# Nanobody mutations against a bacterial OsmC family peroxiredoxin

Target, a bacterial OsmC family peroxiredoxin: MVTVTVELRNVEGTQAAMGWAGSHTVVVDRPEGKAGGQGLGFNGAQLLALALGGCFCNDLRYAADEMGVSLGKIAISVILELEGKPIIAKSAVMKVACHGQDGTSAEQVVERAKAICMVSNSLRRGVAVSIEPAA

Starting nanobody (numbered sequentially, not by an antibody scheme): DVQLQESGGGLVQAGGSLRLSCAASGSVSSFKSMGWWRQAPGKEREFVARIRNDGDTYLADSVKGRFTISIDSAENTLALQMNRLKPEDTAVYYCFAYGSKFYWGQGTQVTVSS

Structure prediction before any mutation:
Amino acid sequence: MVTVTVELRNVEGTQAAMGWAGSHTVVVDRPEGKAGGQGLGFNGAQLLALALGGCFCNDLRYAADEMGVSLGKIAISVILELEGKPIIAKSAVMKVACHGQDGTSAEQVVERAKAICMVSNSLRRGVAVSIEPAA
Amino acid sequence: DVQLQESGGGLVQAGGSLRLSCAASGSVSSFKSMGWWRQAPGKEREFVARIRNDGDTYLADSVKGRFTISIDSAENTLALQMNRLKPEDTAVYYCFAYGSKFYWGQGTQVTVSS
């Protein structure tokens, strides 16, 4: 079993929070003008989309290594559709452009990455979430 | 178009060995990488091993220490030496080659009896 932990704390003098995992950091906030948000960082929907796209970028690297492919440029767009009260993510579409470094087809690398992508697989299956008071 | 043909599959008892070969219609040295995937009944296709044209090899954790992948330039074939076979190695084994795109063989059945 592998455990991943992130920490968040408020940023003094703002309504933003800083999150970190080890030496990696991100700032979170609401859009400017939205309930006191100042646009200082990503919101929750953007972080969900980044988790999908970021995981897939890494999965392409793992799959390419399995297949002996040197990848060229990678471009990924993730589109979330949100709706309802309370608002939730209804669907996500990930659009992937990925080729071999010399312009060769990397279609099989993309197909392997789809099979191993932890975030997309987790979202399709559902993940239990508990929200509890800190000790 | 490139054609790949696997051979060497068959029935073997657990603990036994098999050697798979993959012949290509062109030179095996012209591909950027070649390798093997396998598919057991009712399961998704699983990576086994690959070798790059620079000789770099990579094997799945489940077969490390038991399988060896190599190119036989004299025979113009890709080979997979499978030792200490287990029932869970039972699958159809597919050869692949990567050049301008991926090319796949038709597969050869490997059955390991307990």

All structures and binding outcomes here are model predictions, and none was measured in an assay.

## Trial 1

Mutating the binder's CDR3 residues Tyr98 to Asn and Ser100 to Leu was predicted to be strongly deleterious relative to the baseline, the best design so far. Tyr98 had packed against target Val69 and Thr104 and hydrogen-bonded to Thr104 and the Ser105 backbone, while Ser100 had made a backbone-to-backbone hydrogen bond with Ser105. The variant had no reliable binding pose, possibly because Asn could not fill the ring's space.

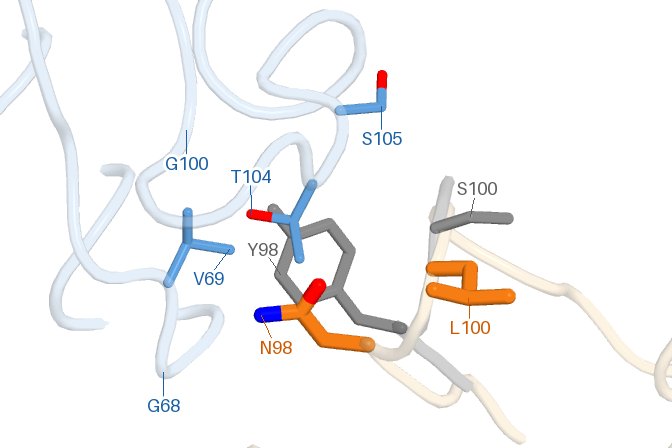
Tyr98 to Asn and Ser100 to Leu near target Val69, Thr104 and Ser105, with old side chains gray, new ones orange and target residues blue. Only one of the repeated predictions is pictured each time, with dashes for its possible hydrogen bonds; the description keeps to bonds found in a majority of the models.

## Trial 2

Ser100 to Lys with Phe102 to Glu, both in CDR3, was predicted to be highly deleterious. Phe102 had rested against target Met67, Val69, Gln108 and Val109. A carboxylate would suit this largely nonpolar patch poorly, but the complex was too uncertain to separate its effect from that of Lys100.

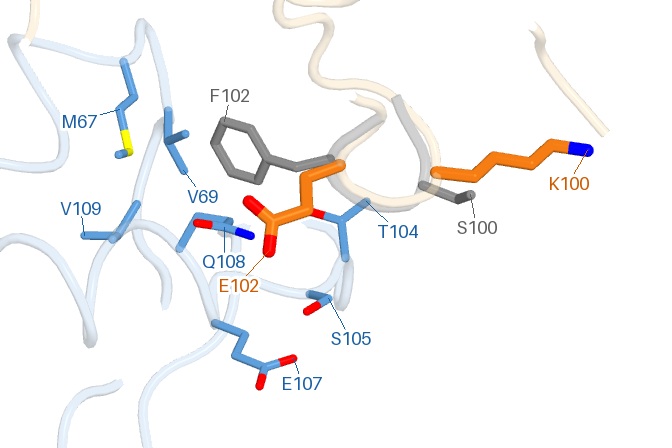
Phe102 to Glu and Ser100 to Lys, overlaid on the earlier pose, near target Met67, Val69, Ser105 and Gln108.

## Trial 3

A large deleterious effect was predicted for Arg50 to Tyr in CDR2 with Gly99 to Arg in CDR3. Arg50 had formed a salt bridge with target Asp65, hydrogen-bonded to its backbone and packed against Met67 and Gly68, whereas Gly99 had only grazed Thr104. No dependable pose emerged. Tyr cannot supply the positive charge, and replacing Gly may also have strained the loop.

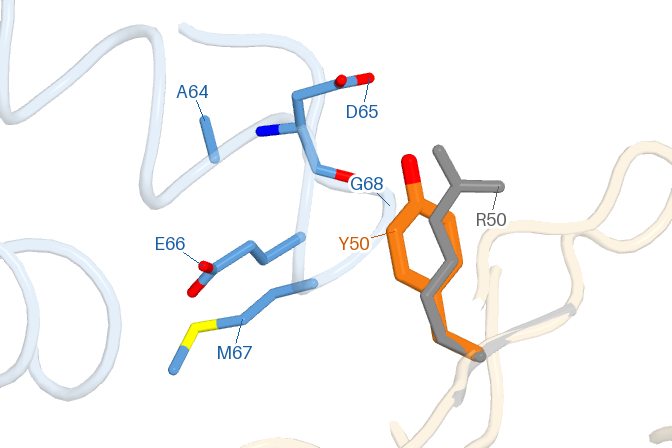
Arg50 to Tyr, overlaid on the earlier pose, near target Asp65, Met67 and Gly68.

## Trial 4

Ser33 to Ile in CDR1 and Lys101 to Ser in CDR3 were together predicted to be strongly deleterious. Ser33 had hydrogen-bonded to the backbone of target Met67 and lain against Gly68, while Lys101 had only brushed Ser105. The binder could no longer be placed reliably, perhaps because Ile lacks a hydroxyl and needs more room beside the target backbone.

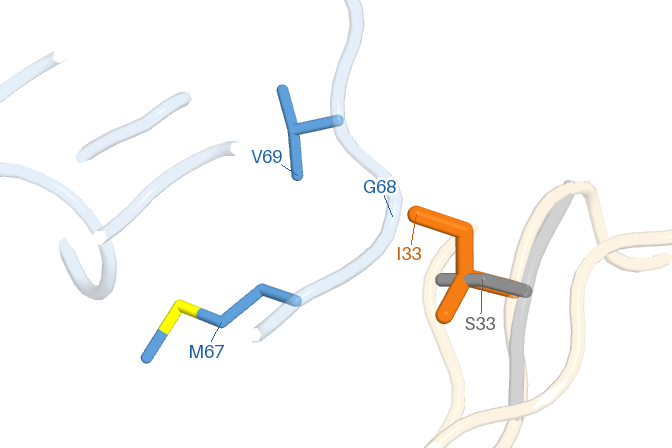
Ser33 to Ile, overlaid on the earlier pose, near target Met67, Gly68 and Val69.

## Trial 5

Changing Ser33 to Gly and Phe102 to Met was predicted to be severely deleterious. Gly removed the small polar side chain beside target Met67, and Met put a flexible chain in place of the ring against Val69 and Val109. Either could explain the lack of a credible pose.

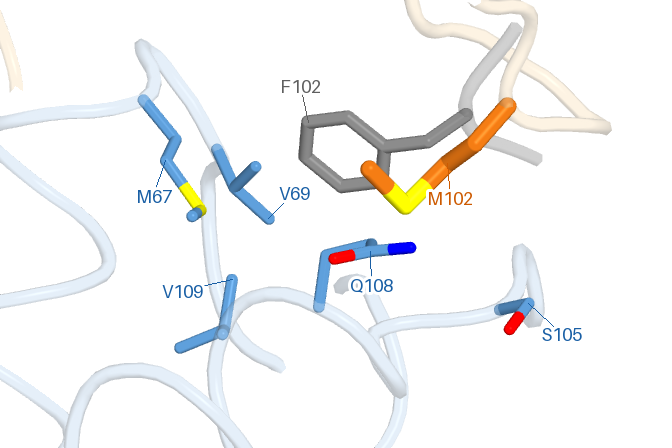
Phe102 to Met, overlaid on the earlier pose, near target Met67, Val69, Gln108 and Val109.

## Trial 6

For Arg50 to Trp with Tyr98 to His, the prediction was strongly deleterious. Trp could not reproduce the salt bridge to target Asp65, and His offered a smaller, more polar ring to Val69 and Thr104. The binding geometry was unresolved, so neither explanation could be confirmed.

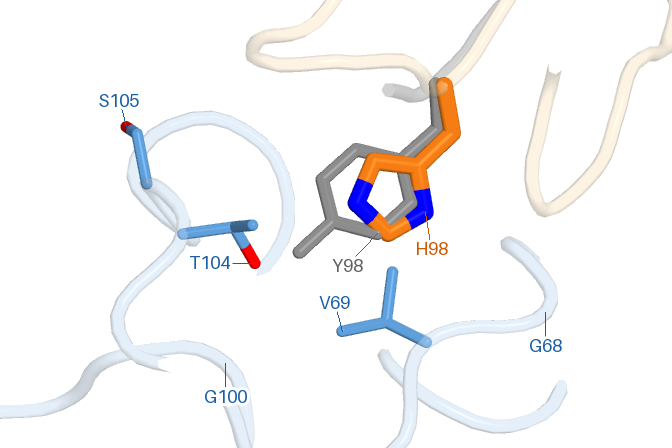
Tyr98 to His, overlaid on the earlier pose, near target Val69, Thr104 and Ser105.

## Trial 7

Tyr98 to Ser combined with Lys101 to Ser was predicted to be highly deleterious. No trustworthy complex was obtained. Since Lys101 had scarcely met the target, the likelier cause was position 98, where Ser kept a hydroxyl but lacked the reach and surface that Tyr had presented to target Val69 and Thr104.

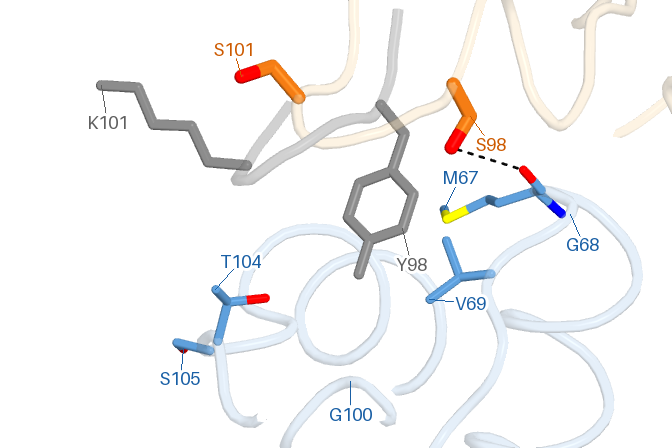
Tyr98 to Ser and Lys101 to Ser near target Val69, Thr104 and Ser105.

## Trial 8

Tyr98 to Phe and Ser100 to Thr were predicted to be deleterious by a wide margin. Although both were conservative, the pose became uncertain. Phe lacks the hydroxyl available for hydrogen bonding near target Thr104 and Ser105, and the branched Thr may have disturbed the backbone pairing with Ser105.

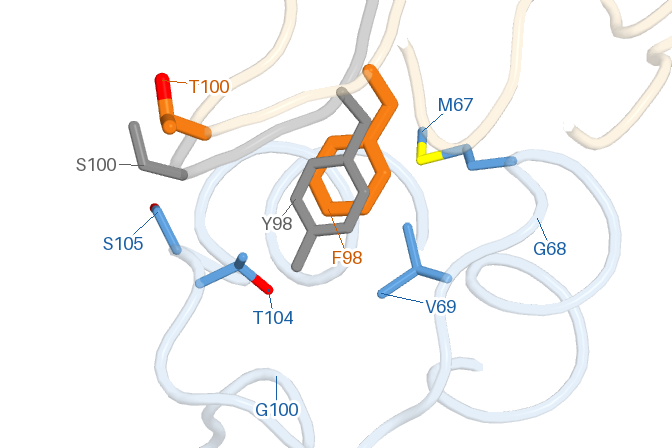
Tyr98 to Phe and Ser100 to Thr near target Val69, Thr104 and Ser105.

## Trial 9

The pairing of Ser33 to Arg with Ser100 to Asp was predicted to be strongly deleterious. Both serines had bonded to the target backbone, at Met67 and Ser105 respectively. Larger, charged residues may be hard to accommodate so close to the main chain, though the model settled on no pose that could show this.

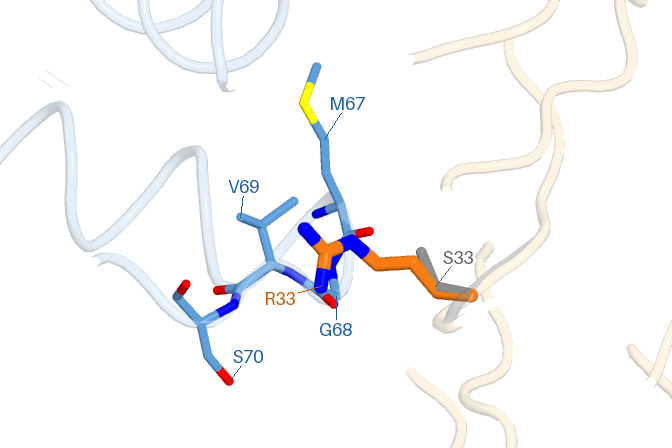
Ser33 to Arg, overlaid on the earlier pose, near target Met67, Gly68 and Val69.

## Trial 10

Tyr58 to Lys in CDR2 with Phe102 to Pro was predicted to be strongly beneficial, and the variant became the baseline. Tyr58 had only packed against target Glu66. Lys58 kept that contact, reached Asp65 and formed a salt bridge with it, a good chemical match for this acidic stretch of helix. Pro102 retained Gln108 but gave up the contacts Phe had made with Met67, Val69 and Val109.

Elsewhere, Lys32 in CDR1 traded its salt bridge with target Asp102 for packing against Val69 and a hydrogen bond to Thr104, and framework Trp37 gained contact with Glu66. Arg50 lost contact with Met67, and Tyr98 lost its hydrogen bond to Thr104. The added charge pairing and a stiffer CDR3 were both plausible contributors, but neither mutation was tested alone.

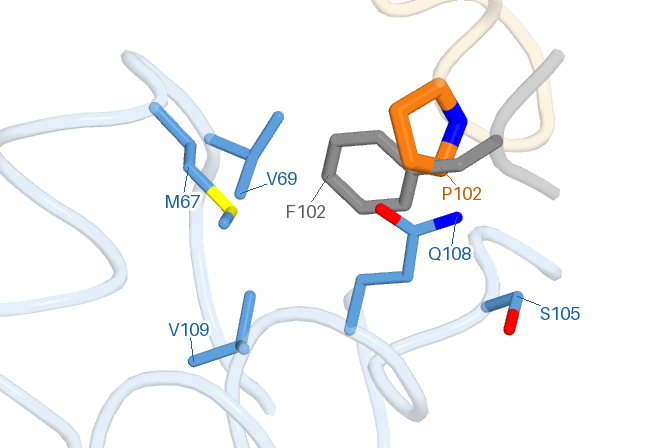
Phe102 to Pro near target Met67, Val69, Gln108 and Val109.

## Trial 11

Arg52 to Gln in CDR2 with Ser100 to Tyr was predicted to be deleterious, and the baseline was retained. Gln52 still packed against target Gly68 and added a hydrogen bond to its backbone. Tyr100 preserved the backbone bond to Ser105 and added packing against Gly103, Thr104 and Ser105, while Lys32 lost contact with Val69. These mostly added contacts did not explain the decline, although removing a positive charge near an acidic surface may have mattered.

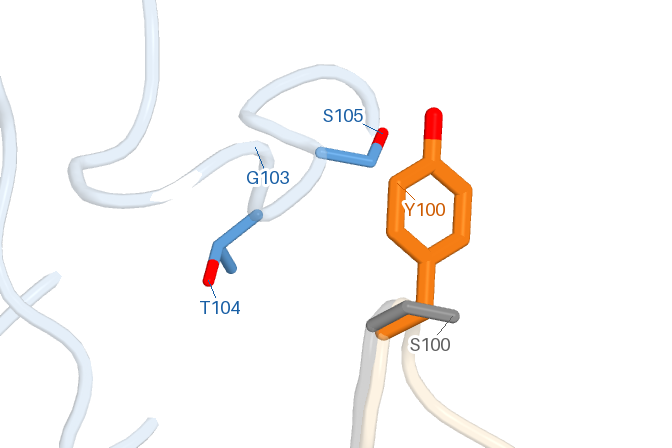
Ser100 to Tyr near target Gly103, Thr104 and Ser105.

## Trial 12

A strongly deleterious outcome was predicted for Lys32 to Leu with Lys58 to Arg. Leu could not replace the hydrogen bond from Lys32 to target Thr104, whereas Arg could in principle still pair with Asp65. This pointed tentatively to position 32, but with no well-defined complex, a poor fit of Arg58 remained possible.

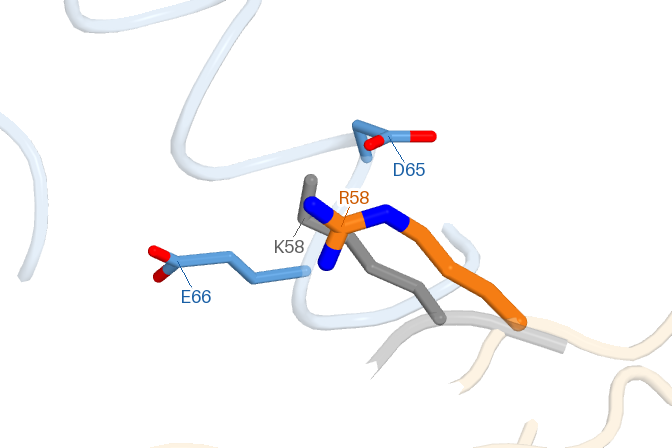
Lys58 to Arg near target Asp65 and Glu66.

## Trial 13

Phe96 to Ser and Pro102 to Leu, both in CDR3, were predicted to be neutral together, so the baseline stood. Phe96 had packed against target Met67, whereas Ser96 made no consistent contact. Leu102 reached Met67, kept Gln108 and hydrogen-bonded to it through the binder backbone. Lys32 lost its contacts with Val69 and Thr104, and Tyr98 no longer packed against Thr104. The nonpolar Leu may have offset these losses by covering Met67.

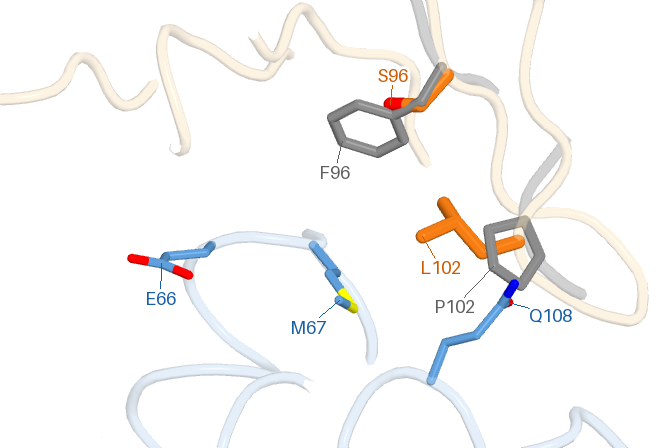
Pro102 to Leu and Phe96 to Ser near target Met67 and Gln108.

## Trial 14

Replacing Tyr98 with Lys and Ser100 with Gly was predicted to be severely deleterious. In this baseline, Tyr98 lay against target Met67, Val69, Thr104 and Val109 and hydrogen-bonded to the Ser105 backbone. The variant had no stable placement. Lys would bring a charge into mostly nonpolar surroundings, and Gly may have loosened the loop that paired with Ser105.

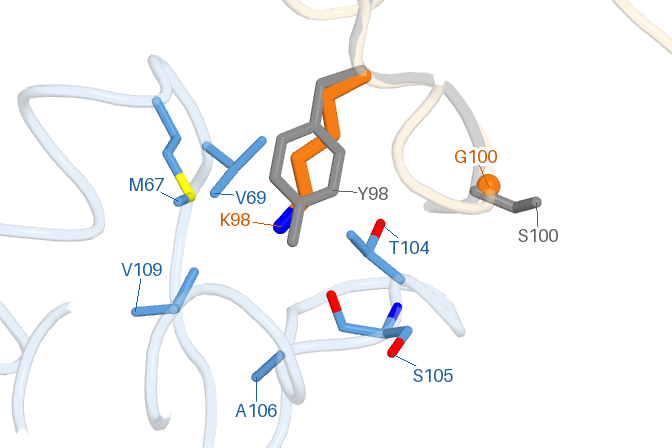
Tyr98 to Lys and Ser100 to Gly, overlaid on the earlier pose, near target Met67, Val69, Thr104 and Ser105.

## Trial 15

Ser33 to Tyr with Pro102 to Thr was predicted to be highly deleterious. Tyr may have been too large for the close approach to target Met67 and Gly68, while Thr removed the rigid ring beside Gln108. The pose was again unreliable, as it had been with every replacement of Ser33, large or small.

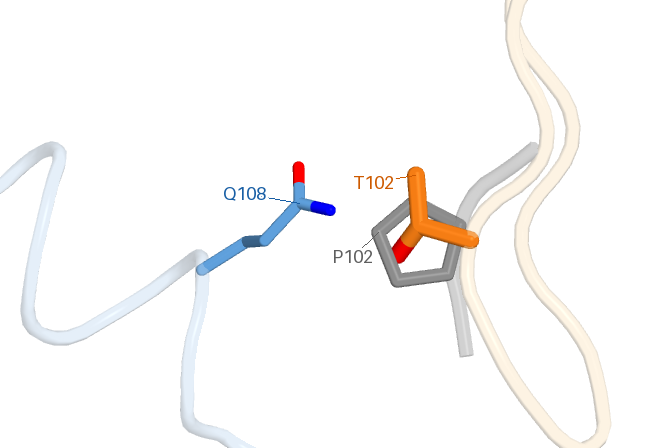
Pro102 to Thr, overlaid on the earlier pose, beside target Gln108.

## Trial 16

Arg52 to Lys and Phe96 to Met were predicted to be beneficial, and both were carried into a new baseline. Like their predecessors, Lys52 packed against target Gly68 and Met96 against Met67. Framework Arg45 gained a hydrogen bond from its backbone to target Arg112. The mutations preserved positive charge and nonpolar character, respectively, and may have let the binder settle more closely, but their unchanged contacts did not account for the gain.

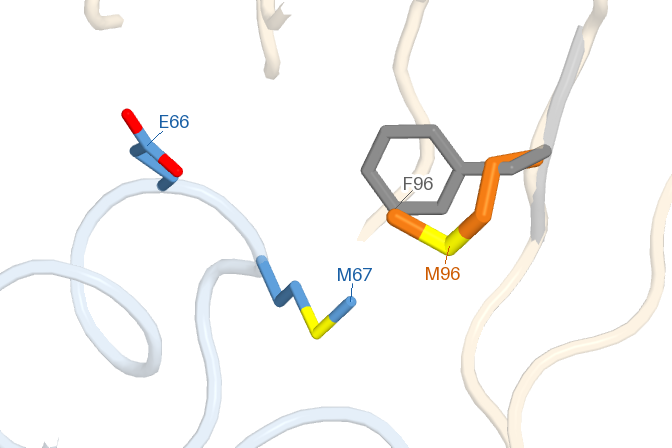
Phe96 to Met near target Glu66 and Met67.

## Trial 17

Reverting Met96 to Phe while changing Pro102 to Gln was predicted to be strongly deleterious. Met96 had packed against target Met67 and Pro102 against Gln108, but the variant could not be positioned with confidence. Because Phe96 had been tolerated in earlier baselines, the polar, flexible Gln102 was the likelier cause.

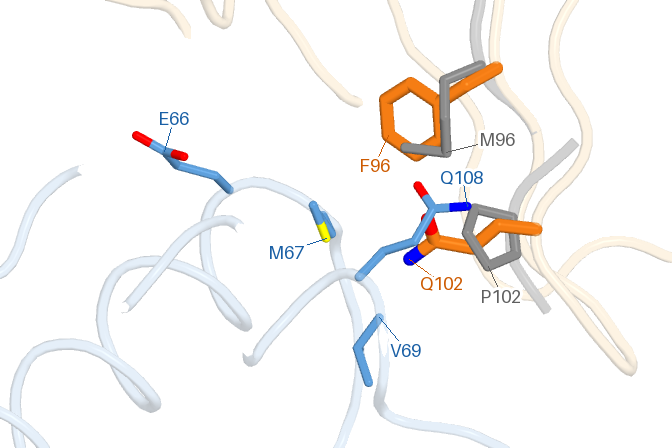
Pro102 to Gln and Met96 to Phe near target Met67, Val69 and Gln108.

## Final design

The best design overall came from trial 16: DVQLQESGGGLVQAGGSLRLSCAASGSVSSFKSMGWWRQAPGKEREFVARIKNDGDTKLADSVKGRFTISIDSAENTLALQMNRLKPEDTAVYYCMAYGSKPYWGQGTQVTVSS

It carried Arg52 to Lys, Tyr58 to Lys, Phe96 to Met and Phe102 to Pro. It was predicted to be a large improvement on the starting nanobody, with a confidently modelled interface.

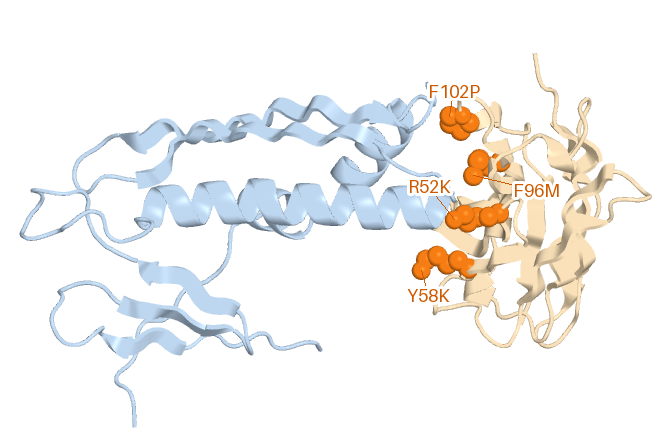
The final complex, with the target pale blue, the binder pale orange and side chains that differ from the start as orange spheres.

## What the predictions favored

Because mutations came in pairs, these preferences are inferences. At target Asp65, the predictions favored positive charge from binder Arg50 and Lys58, with Lys52 nearby against Gly68. Target Met67 and Val69 suited nonpolar or aromatic partners: Met96 and framework Trp37 against Met67, and Tyr98 against both. Framework Phe47, Arg45 and Trp104 completed the interface at target Glu66, Arg112 and Gln108, respectively.

The target's exposed backbone favored small polar residues, with binder Ser33 bonding to Met67 and Ser100 to Ser105, while Lys32 supplied a hydrogen bond to target Thr104. At binder position 102, the best designs had Pro, and Leu was tolerated alongside Ser96.

The predictions argued against replacing Ser33, Arg50, Tyr98 or Ser100, even conservatively where that was tried, and against polar or charged residues at position 102. Extra contacts alone did not ensure better predicted binding.